Scientist: The target is a bacterial ribose-5-phosphate isomerase: MTQKVKSGEAERGIMVCGTGVGASIAANKVKGIRAAVCHDIHSAHQSVEHDDVNVMCIGAKIVGSWLAQDLVESYLTAEFSTDEDCRRRVEMLHAMDAEG

The starting design is a 94-residue minibinder: RHHFRQRYVVIVMLNANLQVLGTAEYTVEIRGDRDSGTGTFTDADGEPVPGVRLDTLLDFMRRVLAEPDDDDAAATDAEKRARVRAFIAEQRRQ

Here is the predicted structure of the unmutated complex.
Amino acid sequence: MTQKVKSGEAERGIMVCGTGVGASIAANKVKGIRAAVCHDIHSAHQSVEHDDVNVMCIGAKIVGSWLAQDLVESYLTAEFSTDEDCRRRVEMLHAMDAEG
Amino acid sequence: RHHFRQRYVVIVMLNANLQVLGTAEYTVEIRGDRDSGTGTFTDADGEPVPGVRLDTLLDFMRRVLAEPDDDDAAATDAEKRARVRAFIAEQRRQ
């Protein structure tokens, strides 16, 4: 679990482990962290654009080096959308989290 | 005048118990090409090495974390830490 992403100095983090699943679960326990496992280029980009993901988790046992490089590039080049639909989706997720 | 965006990115290498094997820090310029430069990789003992390319780092992490070299025991974690230290020594020679 890395606290440097939450400190505000690093806006995005990447966790690399065997599958990425446990890392994403643990990261999501930290307030202010939106973590997702992304093992395809489309979801890596969409995670930022639509859901404002700030920690991407990938599994070294699942993806090879070529895909990992593409995932990192896609994730880091994406920007959160200014569309109201995307903002409302994130707000809906926050509301669901508050209910839970 | 151009809209250059820099992102400070932390990449964490974790073992199966979610313990940190190493951390890399990059300042990445987003220009739509291969715009990541080099970064500083630091092992779990705090030994840093600057000038590590992102592709080199990702390939190294994949080799260590995906390799099935009898990773069923705690002794395998010590071996992974030793491989991380060897990586730093190799990068320093370049």
């Amino acid at each position: 679990m890395t606290q440097k992403v939450k400190s505000g100095e690093a806006e995005r983090g990447i966790m690399v482990c065997g599958t990425g699943v446990g890392a994403s679960i643990a990261a999501n326990k930290v307030k202010g962290i939106r973590a997702a496992v992304c093992h395809d280029i489309h979801s890596a980009h969409q995670s930022v654009e639509h859901d404002d993901v700030n920690v991407m988790c990938i599994g070294a046992k699942i993806v090879g080096s070529w895909l990992a490089q593409d995932l990192v590039e896609s994730y880091l080049t994406a920007e959160f959308s200014t569309d109201e639909d995307c903002r409302r989706r994130v707000e809906m997720l926050h509301a669901m989290d508050a209910e839970g | 005048r151009h809209h250059f965006r820099q992102r400070y990115v932390v990449i964490v290498m974790l073992n199966a118990n979610l313990q940190v094997l190493g951390t890399a820090e990059y300042t990445v310029e987003i220009r739509g090409d291969r715009d990541s430069g080099t970064g500083t990789f630091t092992d779990a003992d705090g030994e840093p090495v600057p000038g590590v390319r992102l592709d080199t780092l990702l390939d190294f992490m994949r080799r260590v974390l995906a390799e099935p070299d009898d990773d069923d025991a705690a002794a395998t974690d010590a071996e992974k830490r030793a491989r991380v230290r060897a990586f730093i020594a190799e990068q320093r020679r370049q």

How does it sit on the target?

Colleague: Its first strand pairs, backbone to backbone, with the target stretch from Glu11 to Val16. Binder Val9, Val28 and Ile30 gather around target Leu76, while the binder's first helix lies across target Val16, Ala60 and Ala68. These structures and every outcome are computational, coming from prediction rather than experiment. Each variant is built on the best binder so far, the reference, and compared with it.

Scientist: In the binder's first helix, Asp55 grazes target Gln69 and Met61 rests on target Val16. Do arginine in place of Asp55 and leucine in place of Met61 together raise, lower or preserve binding?

Colleague: They lower predicted binding sharply. Arg55 lies against target Trp66 and Gln69, and Leu61 still meets Val16. These contacts don't explain the loss, and neither edit can be blamed alone.

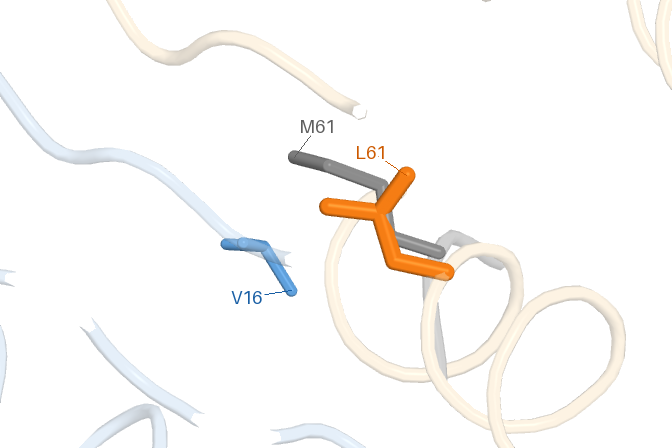
Leucine in place of Met61 beside target Val16, with the old side chain gray, the new one orange and the target's residues blue. Only one of the repeated predictions is pictured each time, with dashes for its possible hydrogen bonds; the text follows the consensus of the predictions, so the two can differ.

Scientist: Binder Arg7, in the first strand, forms a salt bridge with target Glu79 and a hydrogen bond to the Leu76 backbone, but lies against the like-charged Arg12. Would glutamate in place of Arg7 raise or lower binding?

Colleague: Lower it, the prediction says. Glu7 pairs with target Arg12, but loses both earlier bonds and sits near the negative Glu11, probably a poor trade.

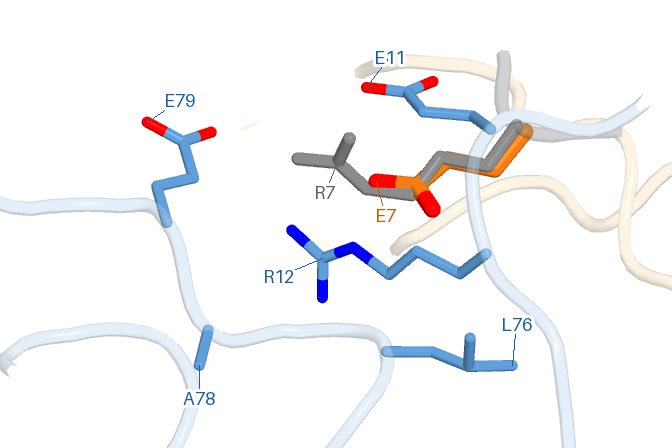
Glutamate in place of Arg7, with target Glu11, Arg12, Leu76 and Glu79.

Scientist: Binder Val10 pairs through its backbone with target Arg12 and Ile14. How does isoleucine in place of Val10 affect the bound state?

Colleague: The modelled state is essentially unaltered. Ile10 keeps the pairing and reaches target Met1, Lys4 and Ala10, contacts that apparently add little.

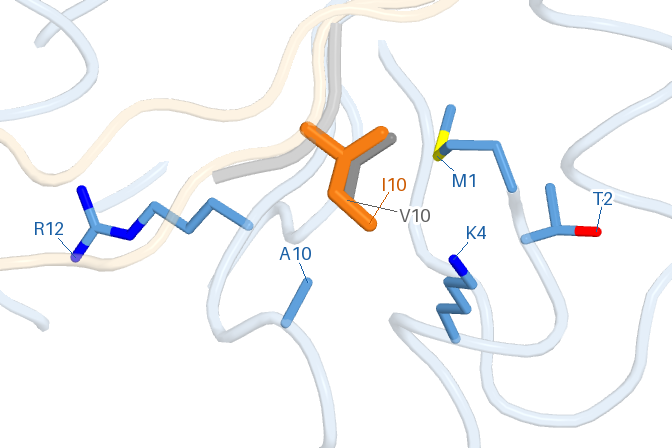
Isoleucine in place of Val10, with target Met1, Lys4, Ala10 and Arg12.

Scientist: Binder Met61 touches target Val16, and Ala66 skims target Ala60 and Lys61. Do arginine in place of Met61 and threonine in place of Ala66 raise, lower or preserve binding?

Colleague: They greatly lower predicted binding. Arg61 meets target Val16 and Ala60 and bonds to the Val63 and Gly64 backbones, while Thr66 presses on Ala60 and Lys61. Burying a charge may cost more than those bonds repay, though the edits aren't separated.

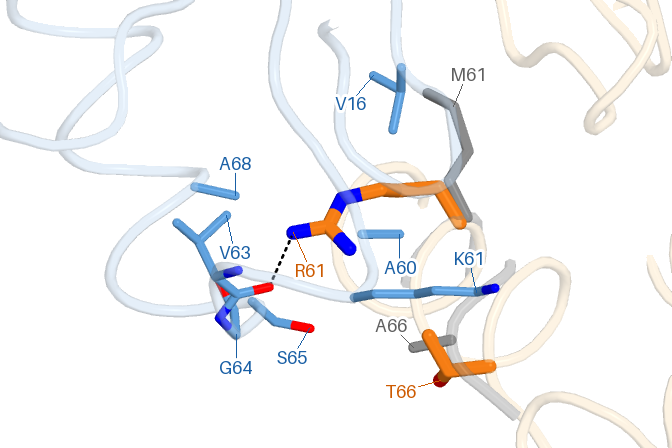
Arginine in place of Met61 and threonine in place of Ala66, with target Val16, Ala60, Lys61, Val63 and Gly64.

Scientist: On the same helix, Arg62 lies against target Gly64. Would methionine in place of Arg62 raise or lower binding?

Colleague: It is expected to raise it, and this becomes the reference. Met62 settles among target Ile58, Ala60, Val63, Ser65 and Ala68, though binder Leu65 loses Ala60. A flexible, uncharged chain likely suits this mostly nonpolar patch.

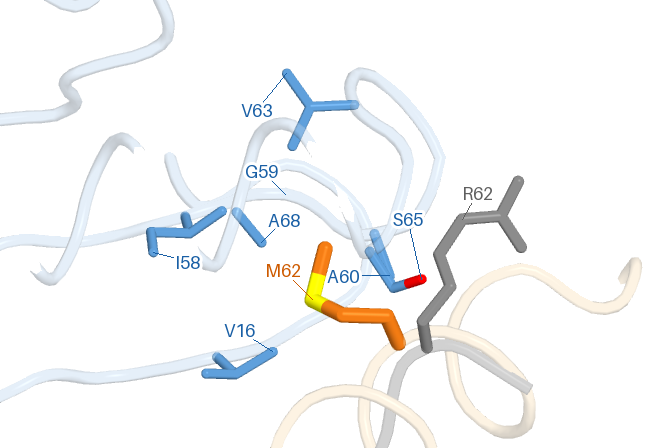
Methionine in place of Arg62, with target Ile58, Ala60, Val63, Ser65 and Ala68.

Scientist: In the first strand, Ile11 leans on target Ile14. What does leucine in place of Ile11 do to the bound state?

Colleague: Its computed stability hardly moves, so Ile11 stays. Leucine meets the same target residue, presumably offering a similar hydrophobic surface.

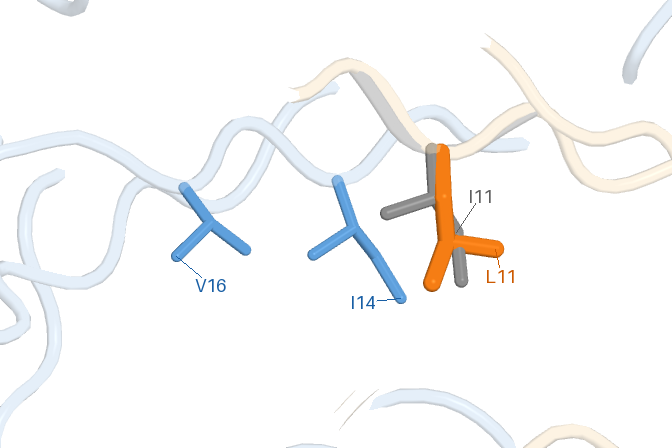
Leucine in place of Ile11, with target Ile14 and Val16.

Scientist: Asp35, in the binder's third strand, has no lasting target contact. Does isoleucine in place of Asp35 raise, lower or preserve binding?

Colleague: It raises predicted binding and joins Met62 in the reference. Ile35 lies against target Val72, Glu73 and Leu76, and its backbone bonds to Glu73. It probably extends the hydrophobic cluster around Leu76, and removing a negative charge near Glu73 may also help.

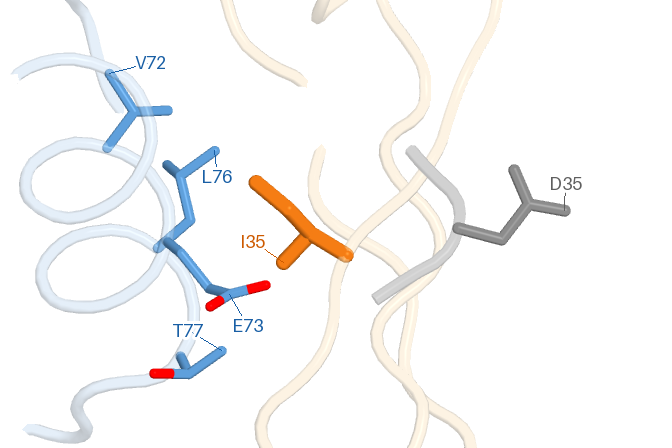
Isoleucine in place of Asp35, with target Val72, Glu73 and Leu76, and the old binder overlaid on the new pose.

Scientist: Binder Leu58, in the first helix, touches target Ala68, Gln69 and Val72. Would threonine in place of Leu58 raise or lower binding?

Colleague: Neither, by prediction. The shorter threonine keeps target Ala68 and Gln69, so reaching Val72 from here seems dispensable.

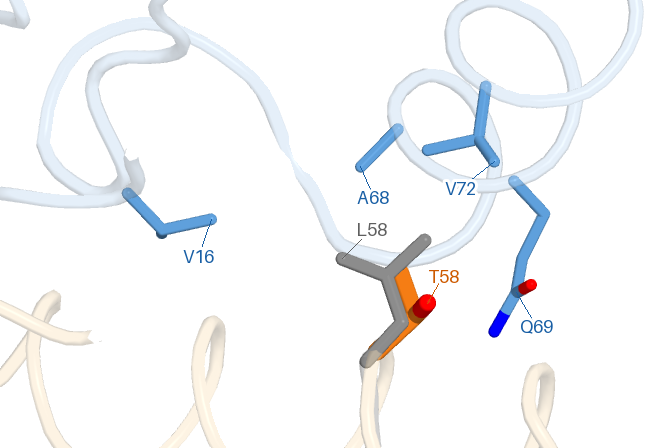
Threonine in place of Leu58, with target Ala68, Gln69 and Val72.

Scientist: Back at binder Ile11, against target Ile14, how would you characterise the impact of tryptophan in its place?

Colleague: The modelled bound state is destabilised. Trp11 reaches target Val72 as well as Ile14, but binder Tyr8 loses its backbone bond to target Arg12. The bulky double ring may disturb the strand pairing.

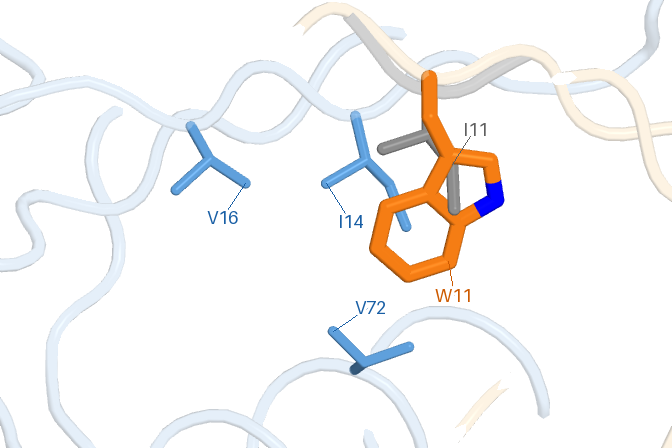
Tryptophan in place of Ile11, with target Ile14, Val16 and Val72.

Scientist: Binder Arg7 now bridges to target Glu11 and Glu79 and bonds to the Leu76 backbone. Does lysine in place of Arg7 raise, lower or preserve binding?

Colleague: It preserves predicted binding. Lysine loses the salt bridge to target Glu11 but keeps the other two bonds. Given the glutamate result, positive charge seems to be what counts.

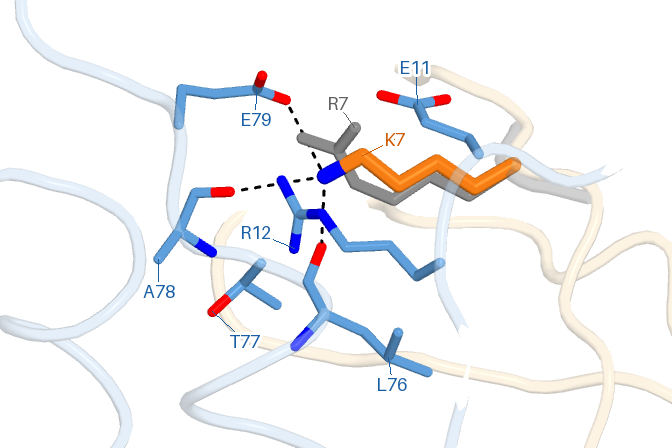
Lysine in place of Arg7, with target Glu11, Arg12, Leu76 and Glu79.

Scientist: Asp33, in a binder loop, only brushes target Glu73 and Thr77. Would histidine in place of Asp33 raise or lower binding?

Colleague: Neither is expected. Histidine makes equally faint contact, probably sitting too far out to matter.

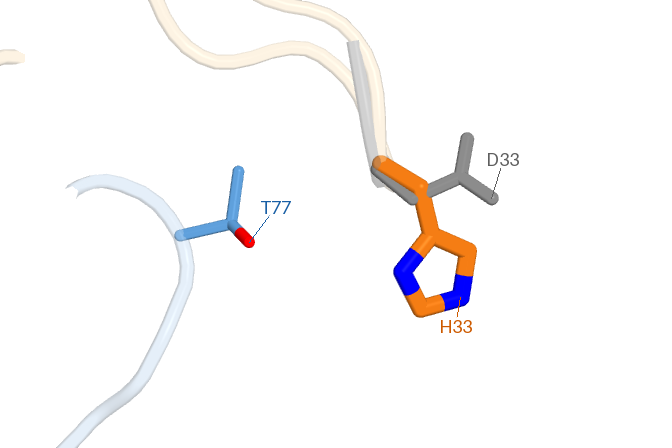
Histidine in place of Asp33, with target Thr77.

Scientist: Binder Val10 touches target Ala10 besides pairing with the strand, and Asp33 remains at the rim. How do leucine in place of Val10 and isoleucine in place of Asp33 affect the bound state?

Colleague: Its predicted stability is about the same. Leu10 keeps the pairing and trades target Ala10 for Met1 and Lys4, while Ile33 hardly engages. Binder Tyr8 and Ile35 lose some contacts, with no evident net cost.

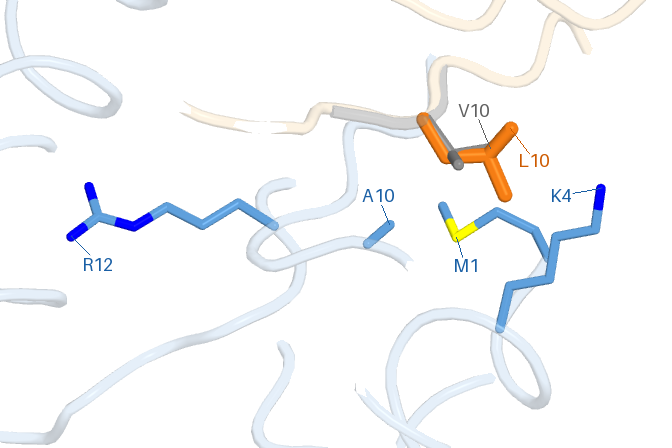
Leucine in place of Val10, with target Met1, Lys4, Ala10 and Arg12.

Scientist: The backbone of binder Glu67, in a loop, bonds to target Lys61. Does alanine in place of Glu67 raise, lower or preserve binding?

Colleague: It preserves computed binding. Ala67 makes the same bond, which presumably needs no particular side chain, although binder Leu65 loses its own bond to target Lys61.

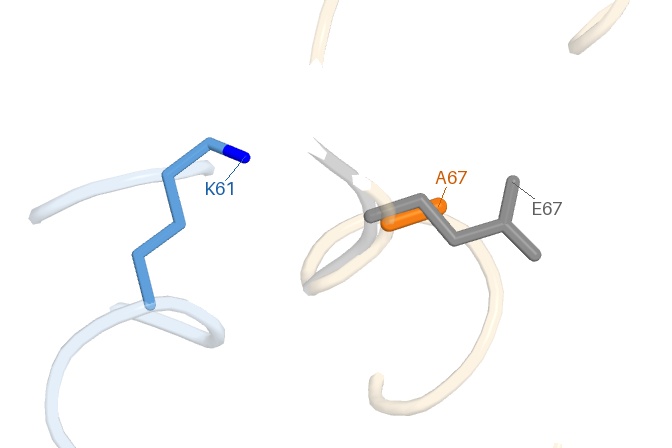
Alanine in place of Glu67, with target Lys61.

Scientist: That Leu65, late in the first helix, also rests on target Val16 and Cys17. Would glutamate in place of Leu65 raise or lower binding?

Colleague: Neither; predicted binding holds. Glu65 loses the bond to target Lys61 but still meets Val16 and Cys17, perhaps through its carbon stem with the charge left exposed.

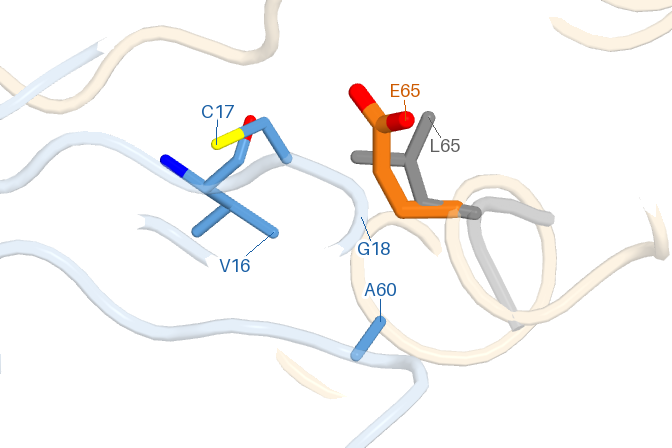
Glutamate in place of Leu65, with target Val16, Cys17, Gly18 and Ala60.

Scientist: Binder Ile35 covers target Val72, Glu73 and Leu76. What does valine in place of Ile35 do to the bound state?

Colleague: It is much the same, as modelled. Val35 keeps target Glu73 and Leu76 but misses Val72, and binder Val28 loses touch with Leu76. A smaller branched hydrophobe seems sufficient, though the reference keeps isoleucine.

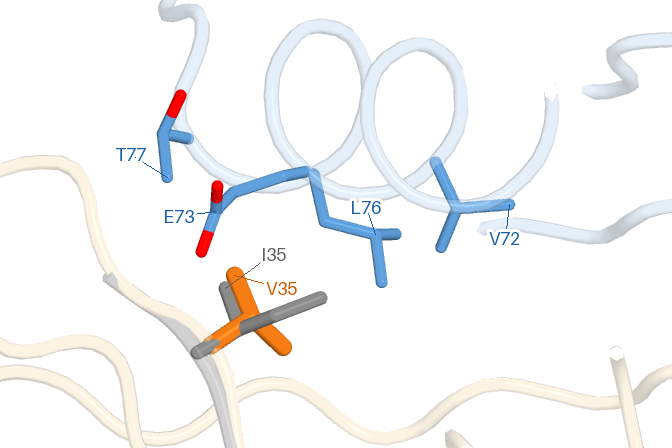
Valine in place of Ile35, with target Val72, Glu73 and Leu76.

Scientist: In the first strand, Tyr8 touches target Glu9 and Ala10, and Val12 touches target Met1; both also pair through their backbones. Do proline in place of Tyr8 and aspartate in place of Val12 raise, lower or preserve binding?

Colleague: They raise predicted binding, and both enter the reference. Pro8 gives up the tyrosine's packing, Asp12 still meets target Met1, and the strands stay paired. The contacts don't explain the gain. Proline might stiffen the strand's start, but neither edit can be credited alone.

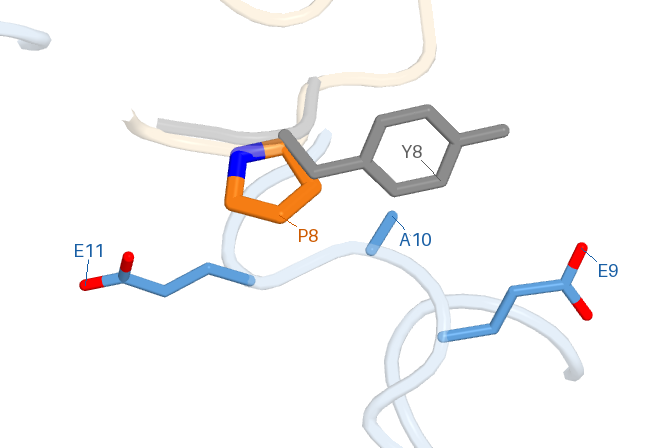
Proline in place of Tyr8, with target Glu9, Ala10 and Glu11.

Scientist: With binder Asp12 on target Met1, and Leu65 on target Val16 and Cys17, would serine in place of each raise or lower binding?

Colleague: Neither, in the prediction. Ser12 keeps the aspartate's contacts, while binder Ser65 touches only target Cys17. This suggests that neither the charge at 12 nor the bulk at 65 is essential.

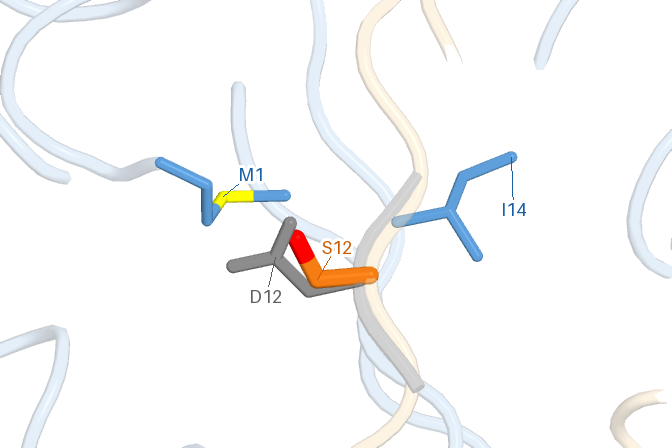
Serine in place of Asp12, with target Met1 and Ile14.

Scientist: Binder Pro8 pairs with the backbone at target Glu11 and Arg12, and Ile11 meets target Ile14. How do asparagine in place of Pro8 and tyrosine in place of Ile11 affect the bound state?

Colleague: Its computed stability is practically unaltered. Both keep those contacts, and binder Arg5 gains a bond to the target Thr77 backbone. Position 11 can apparently take tyrosine's single ring, at least alongside Asn8.

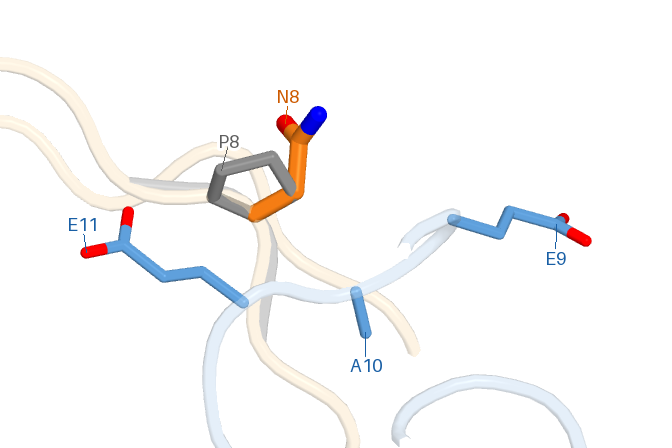
Asparagine in place of Pro8, with target Glu9, Ala10 and Glu11.

Scientist: Binder Val9, on the same strand, sits against target Leu76. Does glutamate in place of Val9 raise, lower or preserve binding?

Colleague: It lowers predicted binding severely. The glutamate leaves target Leu76 and only grazes Ala10. Binder Arg7 loses its salt bridge to target Glu79, and Pro8 its pairing with target Arg12. A charge probably cannot sit in this hydrophobic cluster, so the neighbouring strand segment shifts.

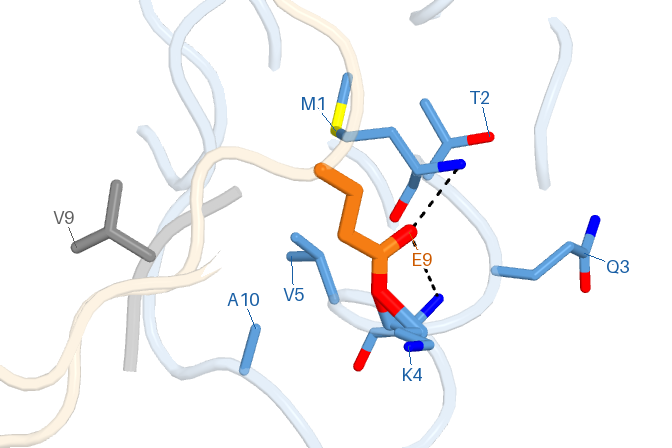
Glutamate in place of Val9, with target Met1, Lys4, Val5 and Ala10, and the old binder overlaid on the new pose.

Scientist: Which design comes out best overall?

Colleague: The one with methionine in place of Arg62, isoleucine in place of Asp35, proline in place of Tyr8 and aspartate in place of Val12. Its interface is confidently modelled, and it is predicted to bind far better than the start: RHHFRQRPVVIDMLNANLQVLGTAEYTVEIRGDRISGTGTFTDADGEPVPGVRLDTLLDFMMRVLAEPDDDDAAATDAEKRARVRAFIAEQRRQ

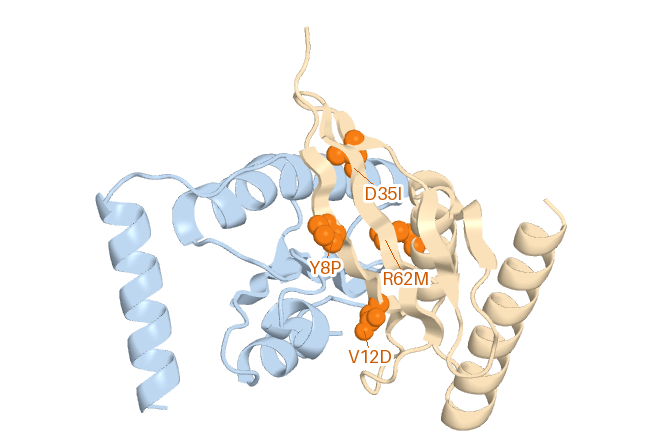
The whole final complex, with the target pale blue, the binder pale orange and side chains that differ from the start as orange spheres.

Scientist: So what does this target want from a binder?

Colleague: The predictions favor a strand paired with target Glu11 through Val16, supported by hydrophobic packing. On the binder, that means methionine at 62 for the patch around target Ile58 and Ala68, and valine at 9 with isoleucine or valine at 35 for target Leu76. Position 7 does best with arginine or lysine facing target Glu79. Binder Pro8 and Asp12 are favored as a pair, though each seems replaceable, and positions 10, 33, 58, 65 and 67 tolerate the substitutions tried.

The predictions disfavor glutamate at binder position 7 or 9, and tryptophan at 11. They also suggest keeping Met61, since both variants that replace it fare much worse, although each carries a second edit that could be responsible.